# Reshaping a nanobody surface against a bacterial metallopeptidase family protein

Target, a metallopeptidase family protein from Bacteria (possibly one domain of it): MEREEFDLIVEQCWNELPEEWKKELEEANISYEIIDLATNEIAAKAGTSPWNLLGLFSGVPKTVRHKGFEPMAFPDRITVFRLPIMSRVFDIENLRKTIKHVLYHEIGHYFGLSEDELRQAQGDPL

Binder, a nanobody, starting sequence: QVQLQESGGGSVQAGGSLTLSCAASGYTDNEKFIGWFRQAPGKENEGVAAIYRSDGSTTYADSVKGRFTISRDNAKDTVYLRMNSLKPEDTAIYYCASEHIPEDPSYSRMYWGQGTQVTVSS

This is the structural model for those sequences.
């Protein structure tokens, strides 16, 4: 799949997020970016390898922000990694579900949700 | 650990048929799917077909629908890809692959075979 088509699908998935989430993310200046593959440095910090990393939240969770912690010097972002995602999908429906699960999970980390809470909210990740 | 071994690759003329086999071994109780990917020269890897463990459902890439059939023999832990009406565009290395259900959807847990070459001559 061409990079431009992948990017459009991610944008569609982002726009389908709950309006409450989109409003809060906008107010917190949290956006997304799309990268083909994580660098070795980024993947190592996430405890994995580049080809196993589908998404990443870089930033400070909301629950910690209310405790007066210094904001980070760089913007908070949600990164979606195209090549690893494309290496585990078979069709458009599977691709959309994978992207949505990645986005929900990373945004859930911003809201301070546990892995069990995220699993219940996301449903079955294809 | 899951181990996957492909067989059945080879050369055929356009319009011909081949059946690929994937022998799976190791523990797979959290398997999400097992299936086939292919990589043609100079192209990115692409999904071809899969069988999902939860309900036995199958999925196919649009480019192979109606020509390829995936099936599984659980008694032998073997997955098959029957490829009919082969085209030169189907020329690729075919990989058997399995994904296990991840704890975190931001990660993948893929296991890959070594690959088998399929060459379709015009």
């Amino acid at each position: 799949m061409e990079r431009e088509e992948f990017d459009l699908i991610v944008e569609q998935c982002w726009n389908e997020l709950p309006e409450e989430w989109k409003k809060e993310l906008e107010e917190a200046n949290i956006s997304y970016e799309i990268i083909d593959l994580a660098t070795n440095e980024i993947a190592a910090k996430a405890g994995t390898s580049p080809w196993n990393l589908l998404g990443l939240f870089s930033g400070v969770p909301k629950t910690v922000r209310h405790k007066g912690f210094e904001p980070m010097a760089f913007p908070d972002r949600i990164t979606v990694f195209r090549l690893p995602i494309m290496s585990r999908v078979f069709d458009i429906e599977n691709l959309r579900k994978t992207i949505k699960h990645v986005l929900y999970h990373e945004i859930g980390h911003y809201f301070g949700l546990s892995e069990d809470e995220l699993r219940q909210a996301q449903g079955d990740p294809l | 650990q899951v181990q996957l071994q492909e067989s059945g690759g080879g050369s055929v003329q356009a319009g011909g048929s081949l059946t690929l086999s994937c022998a799976a071994s190791g523990y797979t109780d959290n398997e999400k799917f097992i299936g086939w990917f292919r990589q043609a020269p100079g192209k990115e890897n692409e999904g071809v077909a899969a069988i999902y463990r939860s309900d036995g459902s199958t999925t196919y890439a649009d480019s192979v629908k109606g020509r390829f059939t995936i099936s599984r023999d659980n008694a032998k832990d073997t997955v098959y890809l029957r490829m009919n009406s082969l085209k030169p565009e189907d020329t690729a290395i075919y990989y058997c692959a399995s994904e296990h259900i991840p704890e975190d959807p931001s990660y993948s847990r893929m296991y890959w075979g070594q690959g088998t070459q399929v060459t379709v001559s015009s």

Residues are numbered sequentially along each chain, so nanobody positions do not follow antibody schemes. The structures are computed models, and every binding outcome is judged from those models, not measured in a laboratory.

The target site combines loop residues T48, L53 and L54, the helical stretch R82 to R88, the loop F90 and D91, the helix carrying H101, H105 and E106, and L126 near the end of the chain. H105 and E106 belong to an HExxH motif, the classic zinc-binding signature of metallopeptidases.

On the binder, CDR1 supplies K32, which hydrogen-bonds to the backbone of L126 despite sitting near the like-charged R88, and F33, which rests on F90. In CDR2, A50 and T59 also contact F90. Framework E44 pairs with target R82, and CDR3 E99 pairs with target R88. The rest of CDR3, from D104 to S108, lies along the target's 46–55 loop region and the H101–E106 helix.

Each design below is compared with the parent sequence, meaning the best sequence so far.

## Y52F

What happens when CDR2 residue Y52 loses only its hydroxyl?

Prediction: the mutation is deleterious, and the parent sequence stands. Y52 touches target F90 and N94 only lightly; F52 keeps no steady contact. Losing a polar group near polar N94 may contribute.

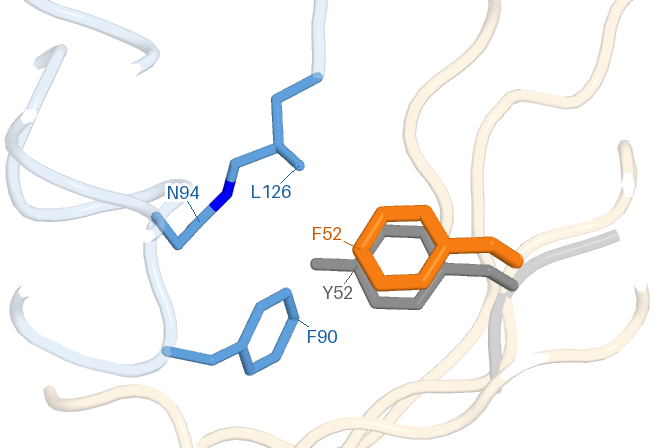
Close-up of Y52F, with the old side chain in gray, the new one in orange and target residues F90, N94 and L126 in blue. Throughout, dashed lines are the polar contacts of just the one model drawn; some don't hold up in repeat predictions, and the text doesn't count them.

## S106A + Y107W

In CDR3, S106 becomes smaller and nonpolar while Y107 becomes a bulkier aromatic. Does the pair help?

Prediction: strongly deleterious; the parent sequence is kept. S106 makes backbone hydrogen bonds with L54 and G55 and another bond to E106, and A106 loses them all. W107 gains contacts with L54, G55, V102 and H105 but gives up Y107's bond to the A46 backbone. The new packing apparently does not repay the lost polar contacts, though the two mutations cannot be separated.

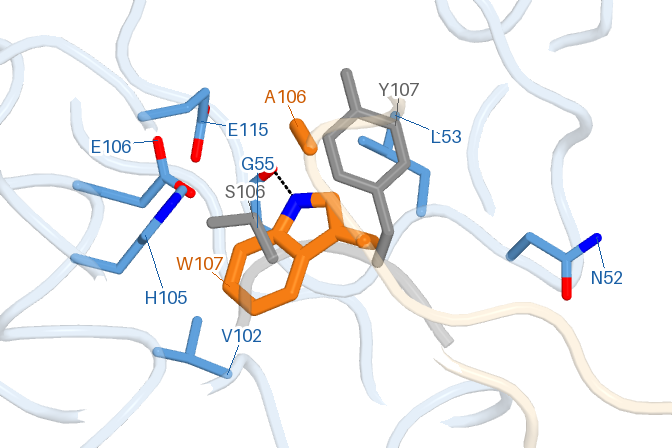
Close-up of Y107W and S106A with target residues N52, L53, G55, V102, H105, E106 and E115.

## E103D + S106G

E103, at the edge of the CDR3 contact, is shortened, and S106 loses its side chain. What follows?

Prediction: the modelled interface deteriorates badly, so neither mutation is carried forward. Position 103 only grazes target R119 before and after. G106 keeps the backbone bonds to L54 and G55 but loses the bond to E106 and the packing on G55. The missing serine hydroxyl is a plausible cause, but this design alone does not prove it.

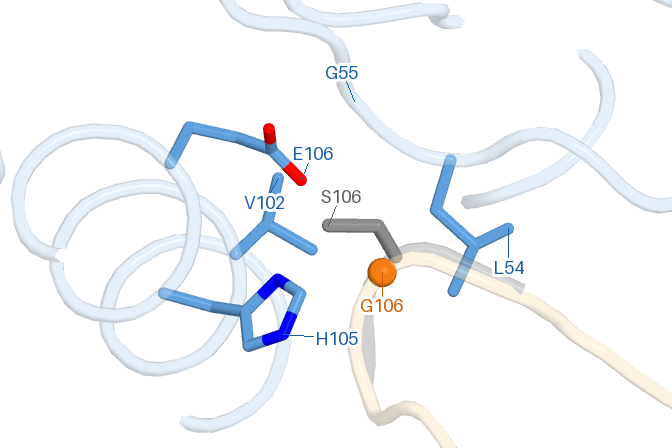
Close-up of S106G with target residues L54, G55, V102, H105 and E106.

## P105V + S106P

Suppose the proline in CDR3 moves one place along: P105 becomes V and S106 becomes P. How does the interface respond?

Prediction: strongly deleterious, leaving the parent sequence unchanged. The model no longer finds a dependable placement for either residue. Before, P105 packs against H101 and H105, and S106 bonds through its backbone. Proline has no backbone N–H, which may cost position 106 some of that bonding.

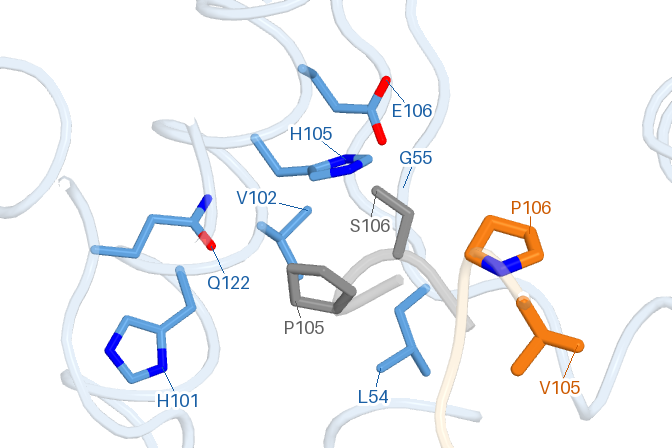
Close-up of S106P and P105V, laid onto the earlier pose, with target residues L54, G55, H101, V102, H105, E106 and Q122.

## S106F

Can position 106 take a large aromatic side chain?

Prediction: this single mutation is strongly deleterious, and S106 stays. The variant has no trustworthy pose, so its contacts cannot be read. Phenylalanine is much larger than serine and its side chain cannot hydrogen-bond to E106; either difference could matter.

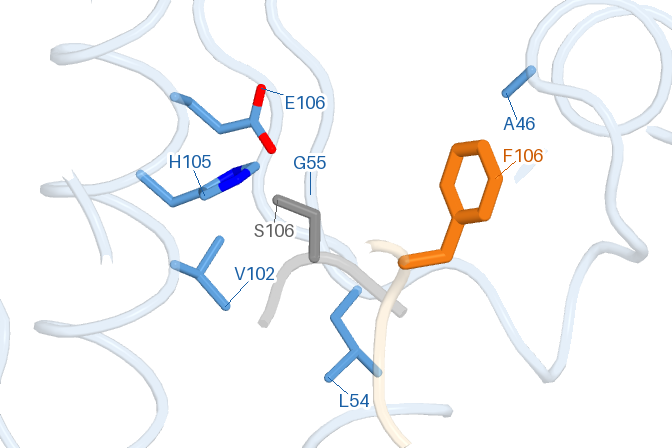
Close-up of S106F, laid onto the earlier pose, with target residues A46, L54, G55, V102, H105 and E106.

## A50L + E103S

CDR2 residue A50 grows, and CDR3 residue E103 loses its charge. Is the pair tolerated?

Prediction: no; it is strongly deleterious and is set aside. A50 packs on target F90, whereas E103 only brushes R119. With the binding pose now uncertain, neither mutation can be singled out, although leucine's extra bulk beside F90 is one possible problem.

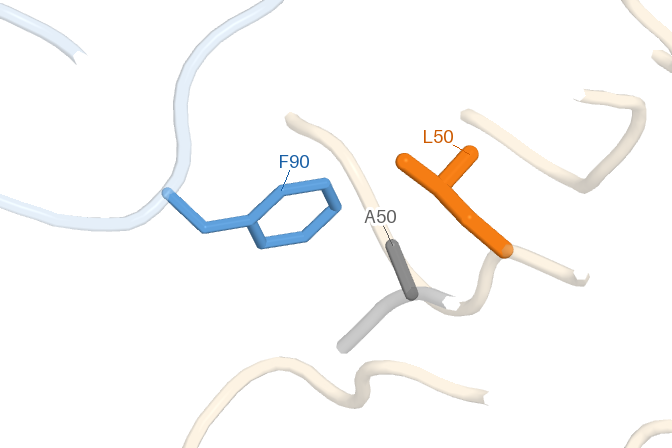
Close-up of A50L with target residue F90.

## K32L + F33A

What if CDR1 trades its lysine for leucine and its phenylalanine for alanine?

Prediction: the modelled interface deteriorates sharply, and both original residues remain. K32 bonds to the L126 backbone, and F33 packs on F90. Leucine cannot make that bond and alanine offers little surface, so both losses may count, but the pose is too unsure to divide the blame.

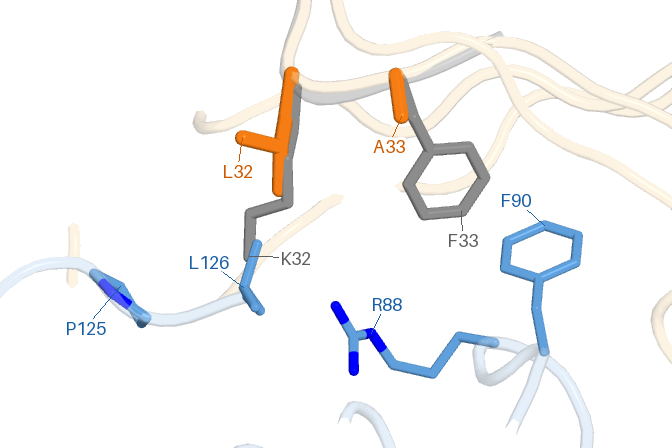
Close-up of K32L and F33A, laid onto the earlier pose, with target residues R88, F90, P125 and L126.

## S108I

S108 lies late in CDR3. What does a larger, purely nonpolar side chain do there?

Prediction: strongly deleterious; the parent sequence keeps S108. Yet I108 retains the backbone bonds with N52 and adds packing on N52 and R88 to that on L54. Elsewhere, D104 loses its packing on H105. The listed contacts do not account for so large a decline.

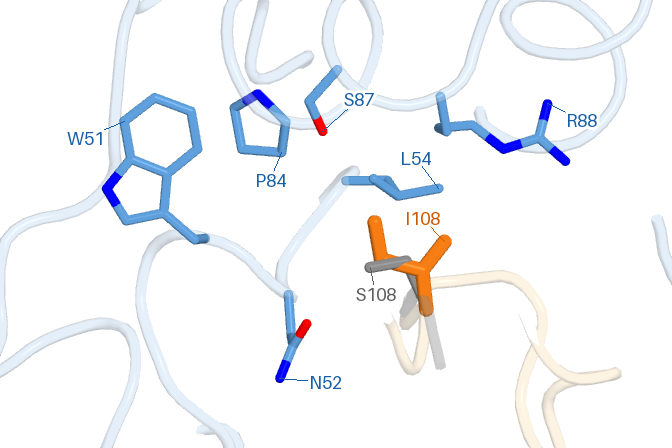
Close-up of S108I with target residues W51, N52, L54, P84, S87 and R88.

## K32G + Y107F

Here K32 loses its whole side chain and Y107 only its hydroxyl. What is the combined effect?

Prediction: strongly deleterious, with nothing carried forward. K32 bonds to the backbone of L126 and Y107 to that of A46. Neither replacement side chain can hydrogen-bond, which may explain the loss of a reliable pose, though the shares are unknown.

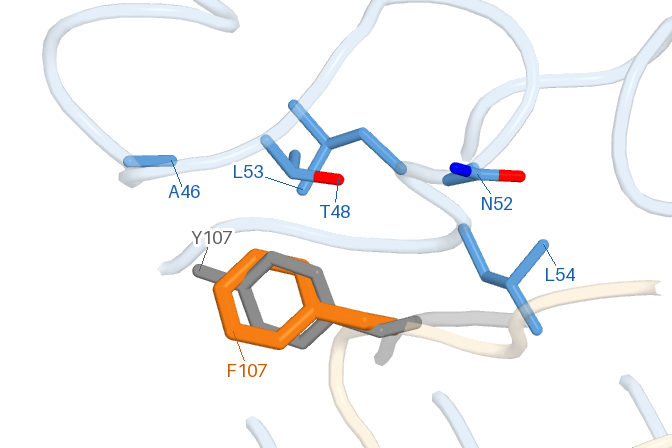
Close-up of Y107F with target residues A46, T48, N52, L53 and L54.

## P105S + Y107H

Two CDR3 neighbors change together, P105 to a small polar residue and Y107 to histidine. Does the site accept them?

Prediction: it does not; the pair is strongly deleterious and the parent sequence persists. P105 packs on H101 and H105, while Y107 packs on T48 and L53. The model cannot place the replacements reliably. Serine is less hydrophobic than proline, a possible factor, but the pair hides which mutation does the harm.

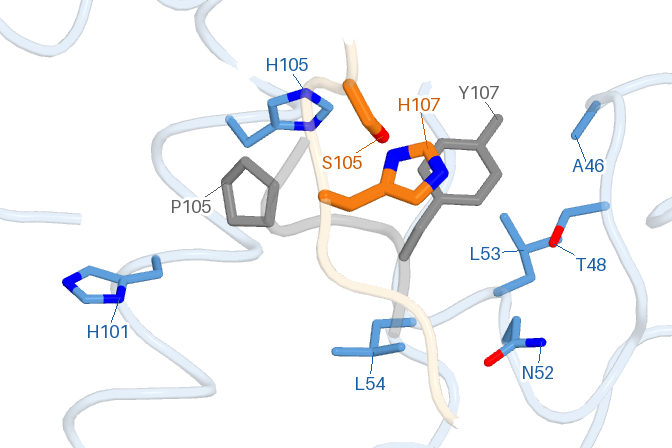
Close-up of Y107H and P105S with target residues A46, T48, N52, L53, L54, H101 and H105.

## P105T

What does threonine do at position 105 on its own?

Prediction: strongly deleterious, so P105 is retained. Confidence in the pose is lost along with the proline's contacts with H101 and H105. Threonine lacks proline's rigid ring, and that may unsettle this part of CDR3.

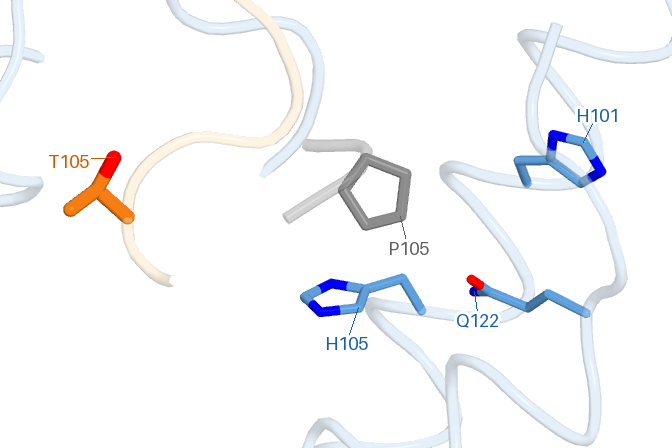
Close-up of P105T, laid onto the earlier pose, with target residues H101, H105 and Q122.

## D104L + S108H

D104 becomes nonpolar and S108 becomes a larger ring. How does CDR3 fare?

Prediction: the modelled interface deteriorates greatly; both mutations are dropped. D104 bonds to H105, though it also lies near like-charged E106 and E115. Leucine cannot replace that bond, a likely cost, but histidine at 108 may be equally responsible.

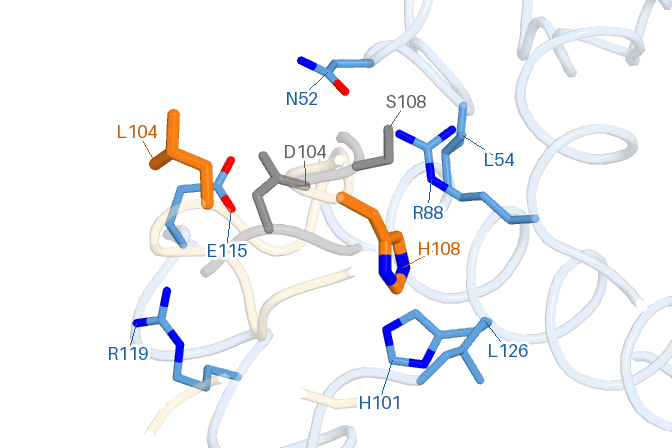
Close-up of S108H and D104L with target residues N52, L54, R88, H101, E115, R119 and L126.

## P105N

Does asparagine suit position 105?

Prediction: deleterious, and P105 remains. N105 only grazes E115 and R119, away from H101 and H105. S108 and M110 gain hydrogen bonds to R88 and N52, but D104 loses its contacts with H105. Replacing a hydrophobic ring with a polar chain plausibly weakens the packing here.

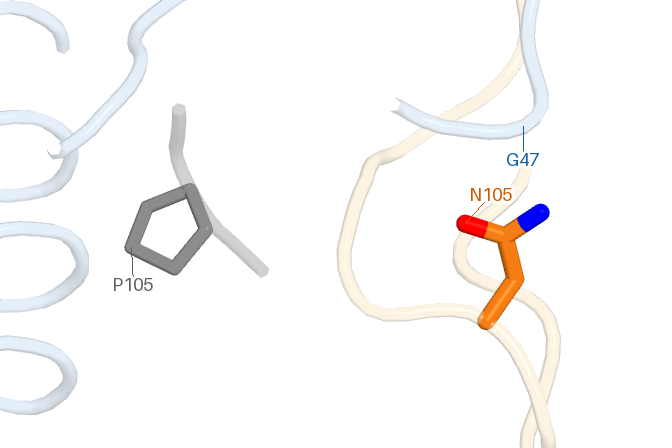
Close-up of P105N, with the old binder laid onto the new pose, and target residue G47.

## E103D

What does shortening E103 do by itself, with its negative charge kept?

Prediction: beneficial. E103D joins the parent sequence. D103 lightly touches E115 instead of R119, and P105 gains packing on L126. These small changes do not fully explain the gain. Since E103D alone helps, S106G becomes the likely source of harm in their earlier pairing.

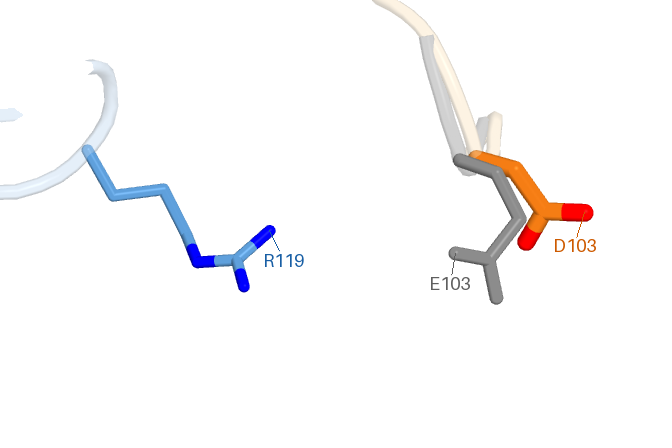
Close-up of E103D with target residue R119.

## Y107N

Must position 107 be aromatic? Asparagine is tried in the parent sequence, which now carries D103.

Prediction: neutral, so Y107 stays. N107 loses the A46 bond and the packing on L53 but makes a hydrogen bond to T48. S108 also gains bonds to R88 while losing its packing on L54. These gains and losses may roughly cancel.

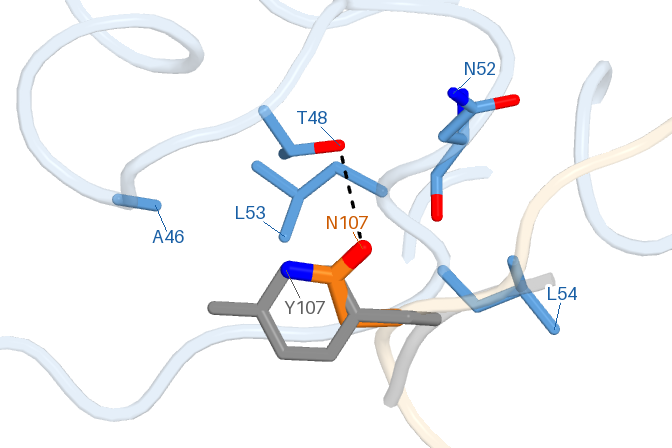
Close-up of Y107N with target residues A46, T48, N52, L53 and L54.

## S106Q + S108Q

Can two CDR3 serines become longer while staying polar?

Prediction: strongly deleterious; both serines remain. They share backbone bonds with L54, G55 and N52, and the variant has no dependable pose. Glutamine keeps the polarity but adds length, so size is a plausible obstacle at one or both positions.

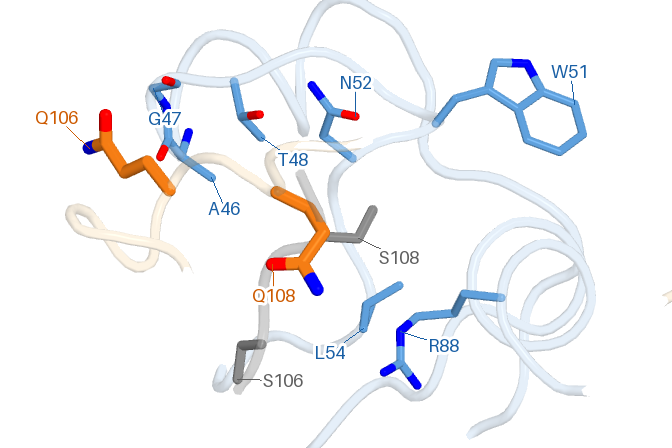
Close-up of S106Q and S108Q, laid onto the earlier pose, with target residues A46, G47, T48, W51, N52, L54 and R88.

## T59V + S108T

T59 in CDR2 swaps a hydroxyl for a methyl, while S108 in CDR3 gains a methyl. What results?

Prediction: beneficial, and both mutations enter the parent sequence. V59 loses the hydrogen bond to D91 but packs on both F90 and D91. T108 keeps the backbone bonds with N52 and packs on N52 as well as L54. The added nonpolar contact may help, but the credit cannot be divided.

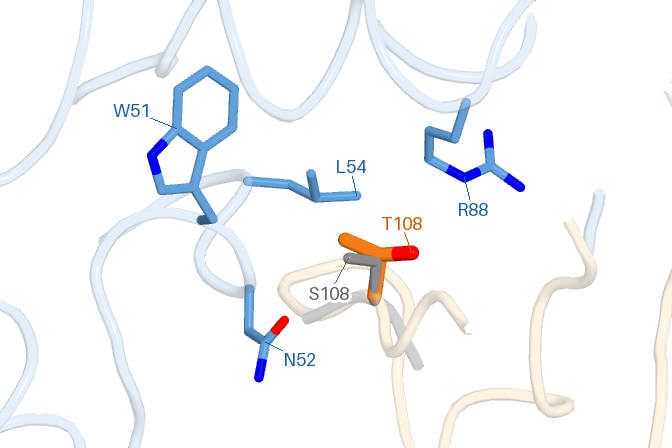
Close-up of S108T with target residues W51, N52, L54 and R88.

## F33L + D104W

From the parent sequence carrying V59, D103 and T108, F33 loses its aromatic ring and D104 becomes a large one. Does this work?

Prediction: strongly deleterious; neither is adopted. F33 packs on R88 and F90, and D104 on H105. No reliable pose survives. Losing the ring at 33 or adding bulk at 104 could be at fault.

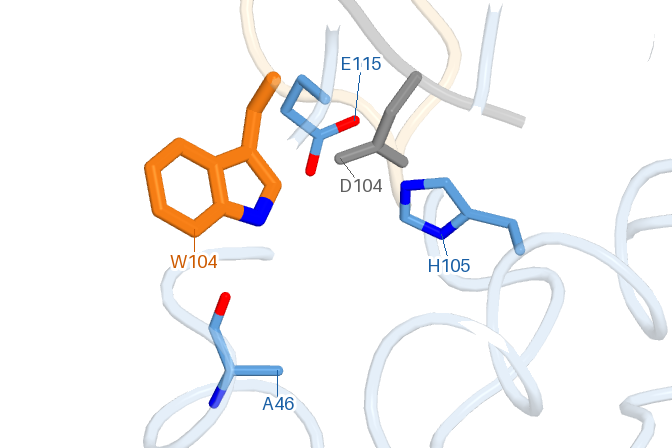
Close-up of D104W, laid onto the earlier pose, with target residues A46, H105 and E115.

## The best sequence

The best design carries T59V, E103D and S108T, and its modelled interface is much improved over the starting sequence.

Final binder sequence: QVQLQESGGGSVQAGGSLTLSCAASGYTDNEKFIGWFRQAPGKENEGVAAIYRSDGSTVYADSVKGRFTISRDNAKDTVYLRMNSLKPEDTAIYYCASEHIPDDPSYTRMYWGQGTQVTVSS

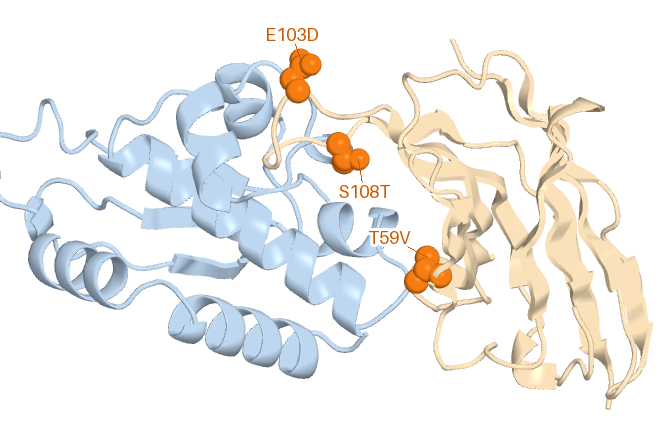
The whole final complex, with the target in pale blue, the binder in pale orange and the side chains that differ from the start as orange spheres.

## What this target wants from a binder

The predictions favor a CDR3 that fits closely. Position 106 wants serine, small and able to bond to E106: every replacement tried is strongly deleterious, with F the clearest case. Position 105 wants proline against H101 and H105; T and N each fail alone. Position 108 favors a small hydroxyl side chain. T appears in a beneficial pair, whereas I is strongly deleterious alone. At 107, tyrosine serves well but is not essential, since N is neutral.

In CDR2, the hydroxyl of Y52 is worth keeping, and a compact nonpolar V59 beside F90 looks favorable, though it is tested only alongside S108T. At 103, D is preferred to E, for reasons the contacts leave unclear.

K32, F33, A50 and D104 change only in failed pairs, so keeping them is prudent, not proven. The charge pairs E44–R82 and E99–R88 are never varied; they suit a positively charged patch on the target, but their importance is untested. Above all, avoid bulk at 106 and do not assume that more packing means a better predicted interface, as S108I shows.